Biochemist: The target is a putative serine/threonine protein kinase from Marseilleviridae: MNSIIKVEAEGKTHIFRGKDDVQVQCKLDDWVDHKVQLLYPSTKQGEFVKVSRAYGTEEKPLEVEFYEHLKGTGLTPRLLRYGDVFCFRTIYEESGLVLDNKYCYFATELFGKSLEQLFGPSKCMVSSEELKKDKKKFDETFPPSKFPEEIRSGIRQIIARLSAMKVNHQDFHTGNILMDKYGTMKVIDFEVAELL

The starting minibinder is: SFKEKAERYLFLAAEHGLKTLYVLIKDGEAEVEHNPDISDRAERLINLLVKAAKKESAKTGKDVEIELKVEDGKVKILKIIA

Predicted complex (target, then binder):
């Protein structure tokens, strides 16, 4: 099945042809991030843009609620804006099916590098509340053989501060913890976070 | 609410390759069936959903049943019973 992807952004329609029907249907998150770079080149220095699928009548990315909740704490990069980015349409040429998708976005300041870039990956989908309660699980996720103690101490402080703000970050790993050259740490990716 | 949390996890898992899912929490035990070849992220999202469903079942004393099917690129949440 050949697919045509139409992306409507900023009052313009962009047309892409899929090379493989599977690419159009299966990993929209990875695929959409690639397409967002094509439509919104990283021309604005100091910004990070994330595009996410809108569900039903949703007008605000769910993650934005956490950035707003944590505003002023210094725990997150600063939220700059959010809104709809585009609709895109998948057309299945063989069957004639047409599916419309709506995506929305938010932008934050670009901050530092991830601990994954600096020290390597850690186990994904770990609860920050569980790490707070279980020293053994913390040591398994951020072992002293891979992470200097000052880094591990900073991670513990982020965990404690999230808990103080009533946030359980349920995908807490080195890819979602950022650090600048001064050692200041911030957390991102609230897709599966919960308020306590 | 549990329903809102479950819907969020289901939609996110579908974005990462989930096509069919059945979850039953009965007597504190989980039965989970899903399509093969899901990504690691989808599997972890299902695990978060199951954990939340077990917690809800323990809190209410009721079984939890969840069913999802993705057809023609559309997520259909067939059941969230708690």
């Amino acid at each position: 099945m050949n697919s045509i992807i139409k992306v409507e952004a900023e009052g313009k329609t962009h047309i892409f042809r899929g090379k493989d029907d599977v690419q159009v249907q299966c990993k929209l998150d990875d695929w959409v991030d690639h397409k967002v770079q094509l439509l919104y080149p990283s021309t604005k220095q100091g910004e990070f843009v994330k595009v996410s699928r809108a569900y039903g009548t949703e007008e605000k990315p769910l993650e934005v609620e956490f950035y707003e909740h944590l505003k002023g704490t210094g725990l997150t990069p600063r939220l700059l804006r959010y809104g709809d980015v585009f609709c895109f349409r998948t057309i299945y040429e063989e069957s004639g099916l047409v599916l419309d998708n709506k995506y929305c976005y938010f932008a934050t300041e670009l901050f530092g590098k991830s601990l994954e870039q600096l020290f390597g990956p850690s186990k994904c989908m770990v609860s920050s509340e569980e790490l707070k309660k279980d020293k053994k699980k913390f040591d398994e996720t951020f072992p002293p053989s891979k992470f200097p103690e000052e880094i591990r101490s900073g991670i513990r402080q982020i965990i404690a501060r999230l808990s103080a703000m009533k946030v359980n970050h349920q995908d807490f790993h080195t890819g979602n913890i950022l650090m600048d050259k001064y050692g200041t740490m911030k957390v991102i990716d609230f897709e599966v976070a919960e308020l306590l | 609410s549990f329903k809102e949390k479950a819907e969020r996890y289901l939609f996110l898992a579908a974005e990462h390759g989930l096509k069919t899912l059945y979850v039953l929490i009965k007597d504190g035990e989980a039965e989970v069936e899903h399509n093969p070849d899901i990504s690691d992220r989808a599997e972890r999202l299902i695990n978060l959903l199951v954990k939340a469903a077990k917690k809800e079942s323990a809190k209410t004393g009721k079984d939890v049943e969840i069913e999802l099917k993705v057809e023609d690129g559309k997520v259909k949440i067939l059941k969230i019973i708690a």

Structural biologist: All the structures and binding effects we discuss are computed, not measured.

Biochemist: How do you rate phenylalanine 11 to leucine in the binder?

Structural biologist: Harmful to predicted binding. Phe11, on the binder's first helix, rests against target Tyr55, and with leucine no reliable binding arrangement emerges. The larger, flat ring probably suits that tyrosine better.

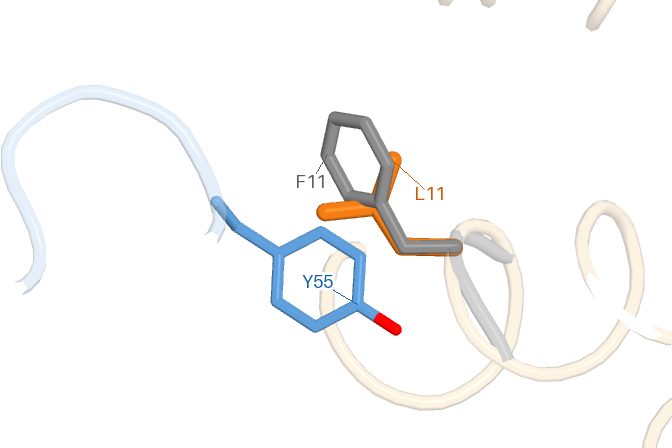
Phenylalanine 11 to leucine beside target Tyr55, with the old side chain gray, the new one orange and target residues blue. In every panel, a dashed line is a polar contact in that particular model; the description keeps to bonds found in a majority of the models.

Biochemist: Phenylalanine 11 to methionine with lysine 51 to histidine: keep or toss?

Structural biologist: Toss; predicted binding worsens. Methionine replaces the ring that meets target Tyr55, while Lys51, on the binder's second helix, has no stable partner to lose. The mutant's placement is uncertain, and neither substitution can be blamed alone.

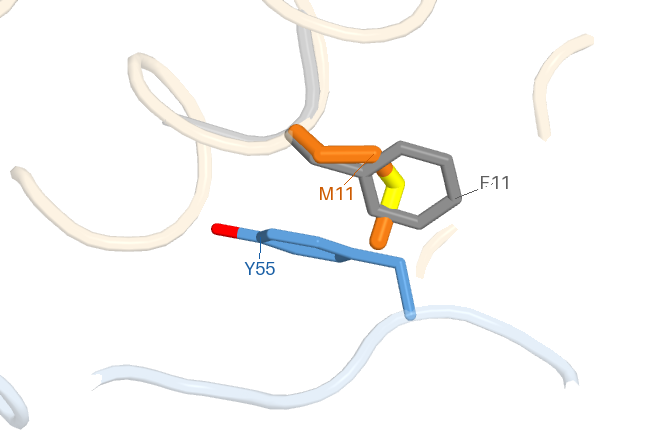
Phenylalanine 11 to methionine beside target Tyr55.

Biochemist: What happens to affinity with leucine 12 to valine and arginine 44 to valine?

Structural biologist: Predicted affinity falls. Binder Leu12 lies against target Glu191, and binder Arg44 against target Cys124 and Met125. Valine is shorter than either and less comfortable in helices, which may explain why the mutant finds no clear position.

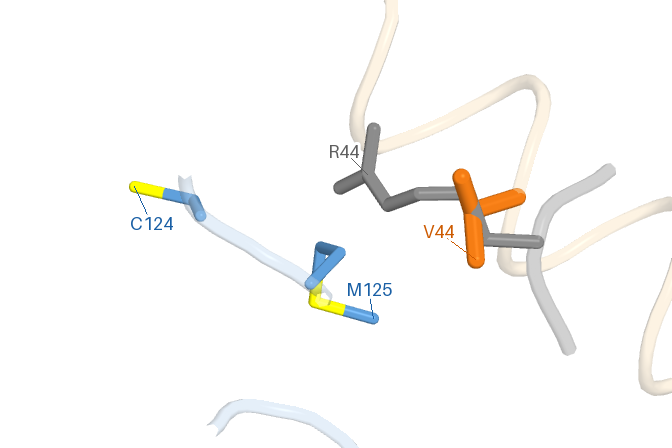
Arginine 44 to valine near target Cys124 and Met125.

Biochemist: How would you classify binding after arginine 41 to glutamate?

Structural biologist: Decreased, in the prediction. Arg41, on the binder's second helix, touches target Met125 and forms a salt bridge with target Asp171. No convincing complex emerges with glutamate, plausibly because its negative charge is repelled by this acidic patch.

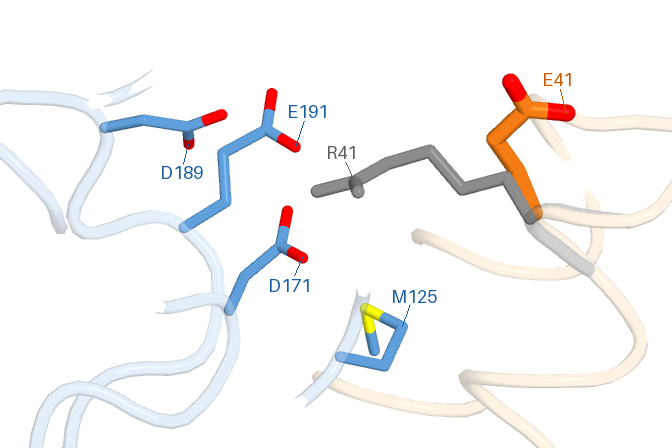
Arginine 41 to glutamate near target Met125, Asp171, Asp189 and Glu191.

Biochemist: Could you tell me how binding shifts, if at all, with arginine 44 to proline and lysine 51 to arginine?

Structural biologist: It is predicted to shift downward, leaving the binder's placement unresolved. Proline removes the side chain that meets target Cys124 and Met125, and may distort the binder's second helix. The substitution at 51 preserves charge, but its effect isn't isolated.

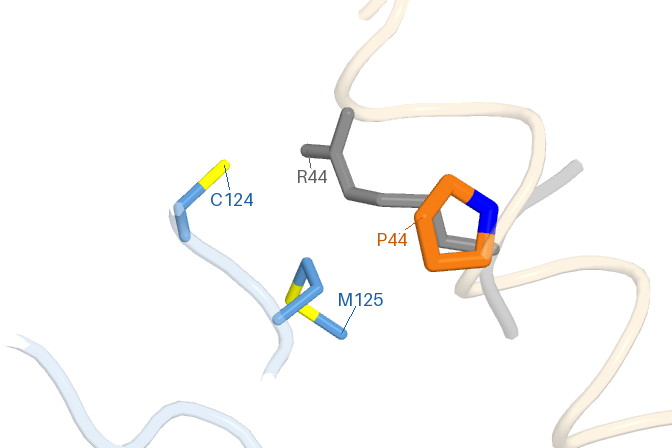
Arginine 44 to proline near target Cys124 and Met125.

Biochemist: Rate leucine 12 to histidine together with glycine 17 to isoleucine.

Structural biologist: Harmful, by the prediction. Histidine puts a polar ring where leucine meets target Glu191. Binder Gly17 makes no lasting contact, though isoleucine could strain its loop. Without a dependable model of the complex, both explanations are tentative.

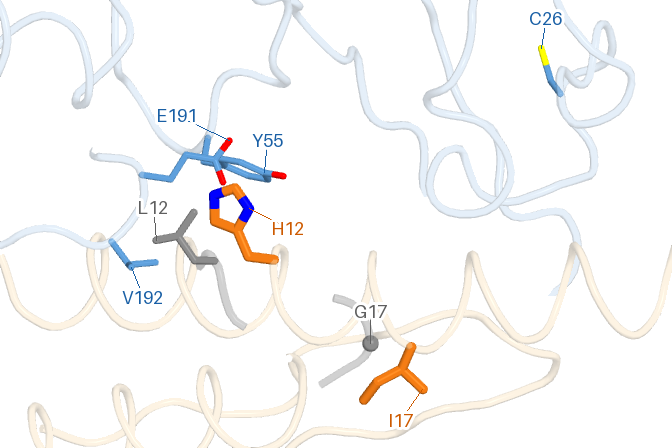
Leucine 12 to histidine and glycine 17 to isoleucine, with target Cys26, Tyr55, Glu191 and Val192.

Biochemist: Glutamate 4 to aspartate with arginine 44 to asparagine: keep or toss?

Structural biologist: Keep; predicted binding improves, and this replaces the start as the best design so far. On the binder's first helix, Glu4 has no steady partner, whereas Asp4 nestles against the target's Gly56 to Glu58 loop. It hydrogen-bonds to the backbone and side chain of target Thr57, despite Glu58's like charge nearby. Binder Asn44 retains target Met125 but loses Cys124.

The binder also shifts, so its Glu7 hydrogen-bonds to the target's Gly56 backbone and its Arg8 forms a salt bridge with target Glu58. The shorter acid seems to fit this loop, though either substitution could contribute.

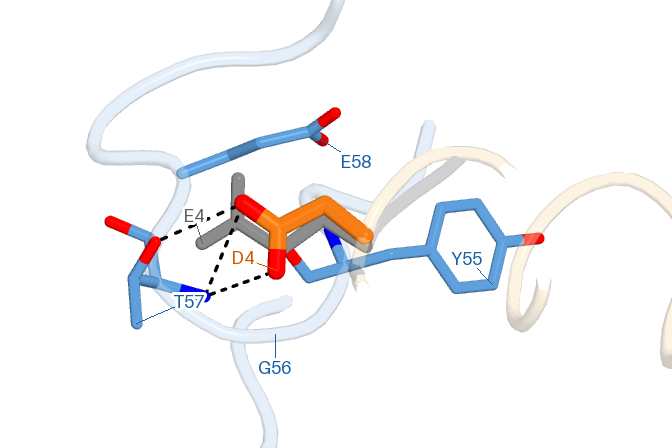
Glutamate 4 to aspartate beside target Tyr55, Gly56, Thr57 and Glu58.

Biochemist: With those carried forward, what does lysine 74 to isoleucine do to affinity?

Structural biologist: Predicted affinity rises, making this the best design so far. Lys74, on the binder's fourth strand, has no consistent contact, but isoleucine settles against target Asp21 and Tyr92. A nonpolar side chain plausibly suits the tyrosine ring. Elsewhere, binder Lys5 gains a salt bridge with target Glu194.

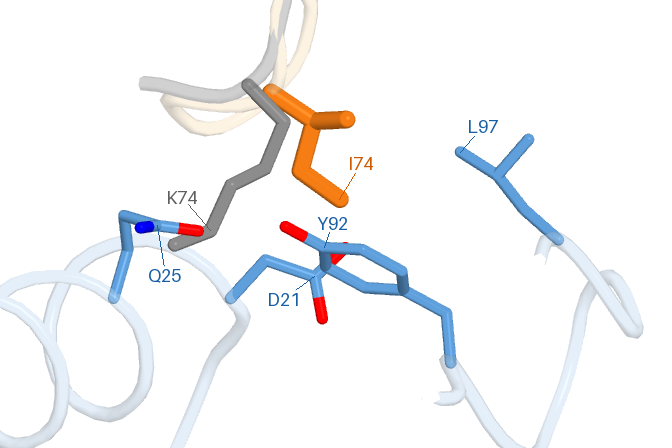
Lysine 74 to isoleucine near target Asp21, Gln25, Tyr92 and Leu97.

Biochemist: Building on that, classify the effect of tyrosine 9 to isoleucine with phenylalanine 11 to arginine.

Structural biologist: Predicted binding is greatly decreased. Binder Tyr9 sits against target Val192, which isoleucine only grazes. Arginine at 11 trades contact with target Tyr55 for a probably repulsive position near target Arg53. The binder moves, and its Asp4 loses the hydrogen bonds to target Thr57.

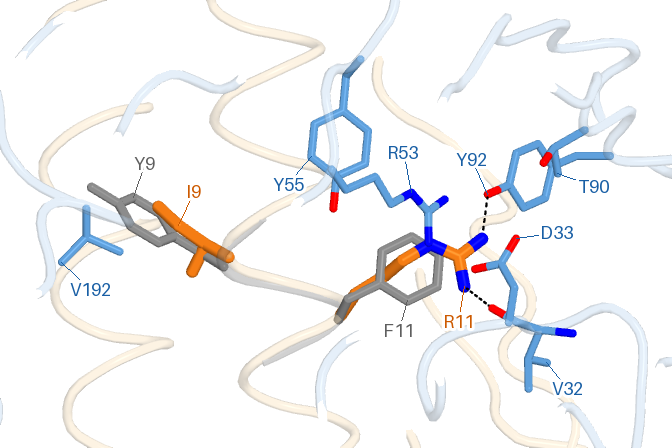
Tyrosine 9 to isoleucine and phenylalanine 11 to arginine, with target residues including Arg53, Tyr55 and Val192.

Biochemist: How does binding shift with aspartate 4 to methionine and leucine 12 to proline?

Structural biologist: Sharply downward in the prediction, with no settled arrangement. Methionine cannot reproduce aspartate's hydrogen bonds to target Thr57. Proline removes the leucine beside target Glu191 and may kink the binder's first helix.

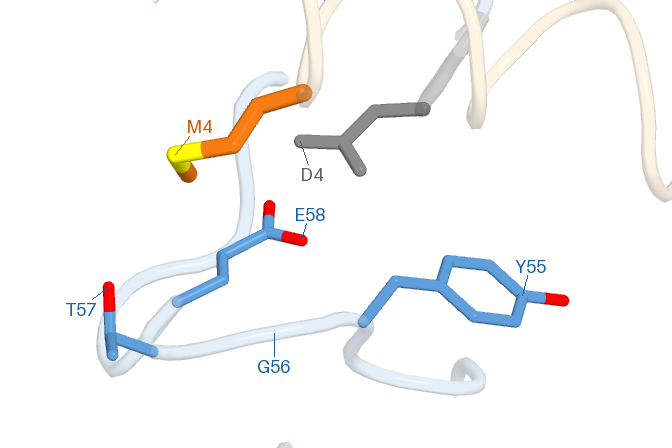
Aspartate 4 to methionine beside target Tyr55, Gly56, Thr57 and Glu58.

Biochemist: How do you rate aspartate 4 to asparagine with arginine 41 to lysine?

Structural biologist: Harmful to modelled binding. Binder Asn4 touches target Glu58 but lacks the hydrogen bonds to Thr57. In the best design so far, Arg41 forms salt bridges with target Asp171 and Glu191; lysine merely brushes target Met125 and Asp171. Positive charge alone apparently cannot preserve those bridges.

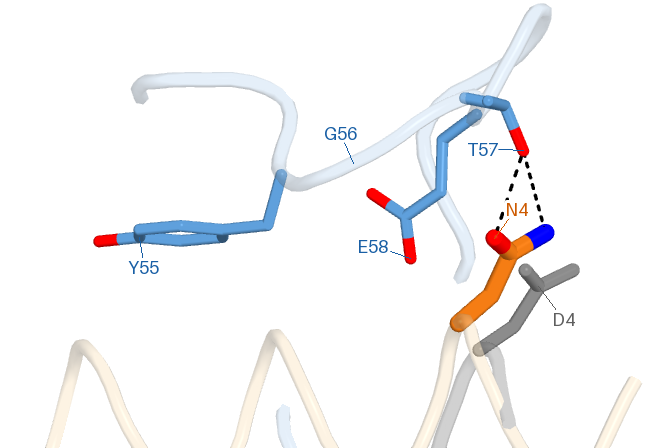
Aspartate 4 to asparagine beside target Tyr55, Gly56, Thr57 and Glu58.

Biochemist: Aspartate 72 to isoleucine: keep or toss?

Structural biologist: Toss; predicted binding worsens greatly. Asp72, in a binder loop, touches the similarly charged target Asp21, yet removing that charge leaves no trustworthy placement. The contacts don't explain this; perhaps the loop needs aspartate for its shape.

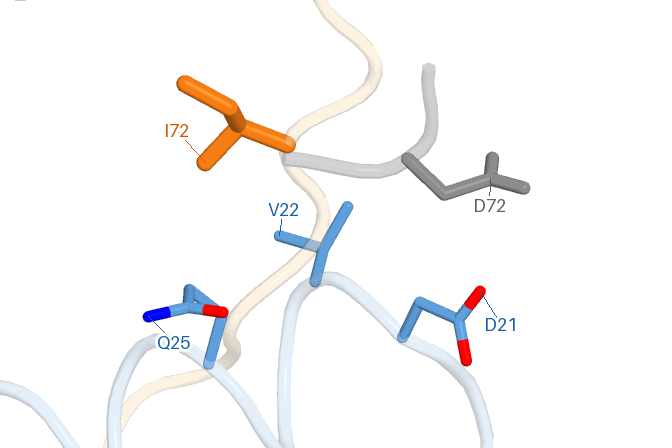
Aspartate 72 to isoleucine near target Asp21, Val22 and Gln25.

Biochemist: What happens to affinity with glutamate 15 to aspartate and leucine 45 to methionine?

Structural biologist: Predicted affinity falls steeply. Binder Glu15 has no regular partner, while aspartate forms a salt bridge with target Arg53 but approaches the target's negative Asp29. Methionine keeps leucine's contact with target Met125 and adds Val192. The binder shifts, and its Asp4 loses the hydrogen bond to the target's Thr57 backbone, so the new contacts may cost a better overall fit.

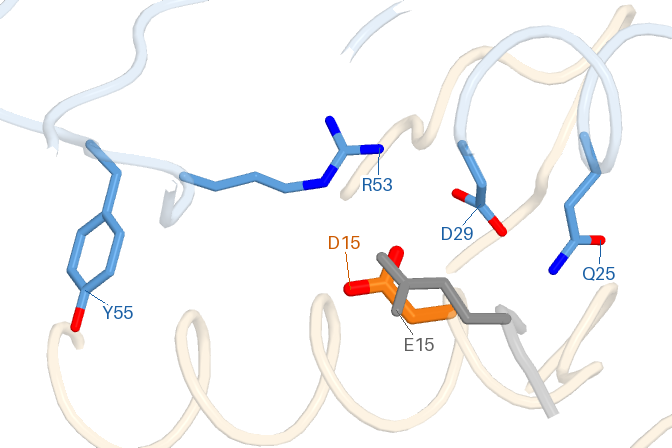
Glutamate 15 to aspartate near target Gln25, Asp29, Arg53 and Tyr55.

Biochemist: Classify binding for phenylalanine 11 to leucine combined with arginine 41 to glutamine.

Structural biologist: Decreased, as modelled. Leucine still meets target Tyr55, but neutral glutamine gives up arginine's salt bridges and only skims target Cys124. As the binder repositions, its Lys5 loses the bridge to target Glu194 and its Leu48 leaves target Met125.

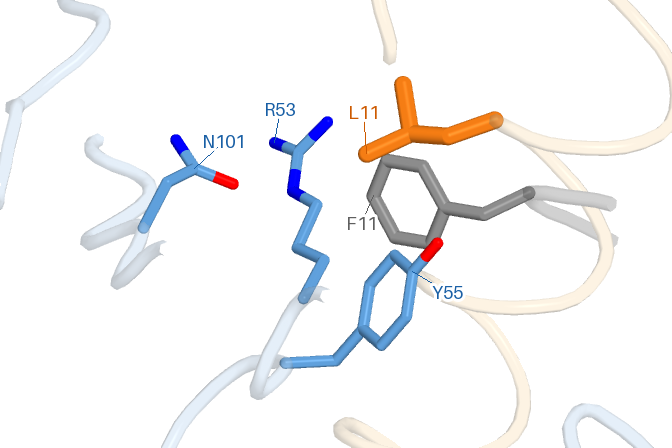
Phenylalanine 11 to leucine near target Arg53, Tyr55 and Asn101.

Biochemist: Could you tell me how binding shifts with leucine 12 to phenylalanine and lysine 51 to phenylalanine?

Structural biologist: Far downward, in the prediction. A ring may crowd the spot where binder Leu12 meets target Glu191. In the best design so far, Lys51 has a salt bridge with target Glu130, which phenylalanine cannot make. The mutant's own contacts are too uncertain to describe.

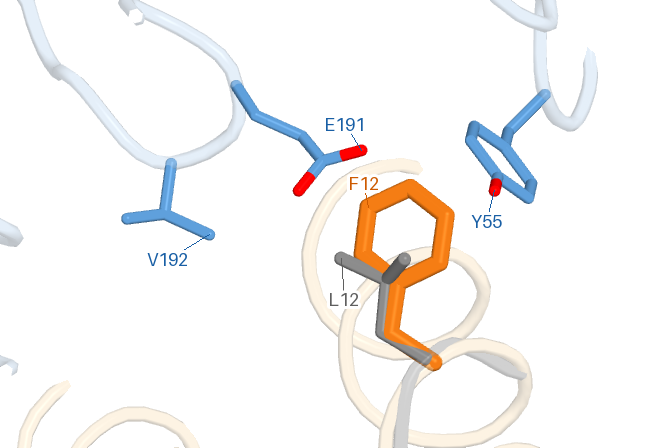
Leucine 12 to phenylalanine near target Tyr55, Glu191 and Val192.

Biochemist: How do you rate glutamate 7 to leucine?

Structural biologist: Strongly beneficial to predicted binding, so it stays. In the best design so far, Glu7 on the first helix only grazes target Gly56. Leucine instead lies against target Tyr55, whose ring probably favors a nonpolar neighbor over an acid.

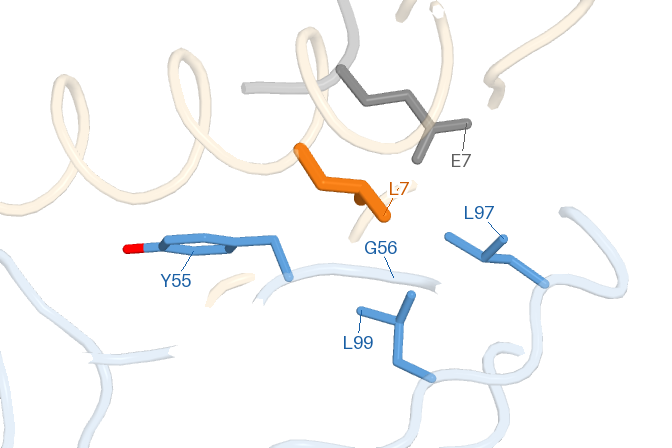
Glutamate 7 to leucine near target Tyr55, Gly56, Leu97 and Leu99.

Biochemist: Which design is best overall?

Structural biologist: That last mutant, with far better predicted binding than the start. It carries Asp4, Leu7, Asn44 and Ile74: SFKDKALRYLFLAAEHGLKTLYVLIKDGEAEVEHNPDISDRAENLINLLVKAAKKESAKTGKDVEIELKVEDGIVKILKIIA

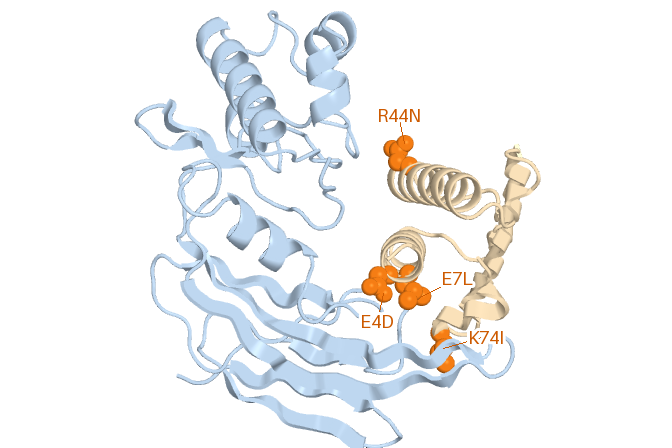
The final complex, with the target pale blue, the binder pale orange and side chains that differ from the start as orange spheres.

Biochemist: So what does this target want from a binder?

Structural biologist: On the binder's first helix, the predictions favor nonpolar Leu7 and aromatic Phe11 against target Tyr55, and a short acid, Asp4, hydrogen-bonding to target Thr57. Positive Lys5 and Arg8 on the binder pair with target Glu194 and Glu58, respectively, while its Tyr9 and Leu12 cover target Val192 and Glu191.

On the second helix, they favor arginine at 41 reaching target Asp171, with binder Asn44, Leu45 and Leu48 around target Met125. On the fourth strand, isoleucine beats lysine at 74, although in the final complex the contacts come from binder Val75, through a backbone hydrogen bond to target Tyr92, and binder Ile77, against target Leu97.

They disfavor reversing the charge at binder position 41, swapping the ring at 11 for leucine, and putting isoleucine at 72. Helical prolines and replacements for binder Leu12 also look best avoided, though that evidence comes only from paired substitutions.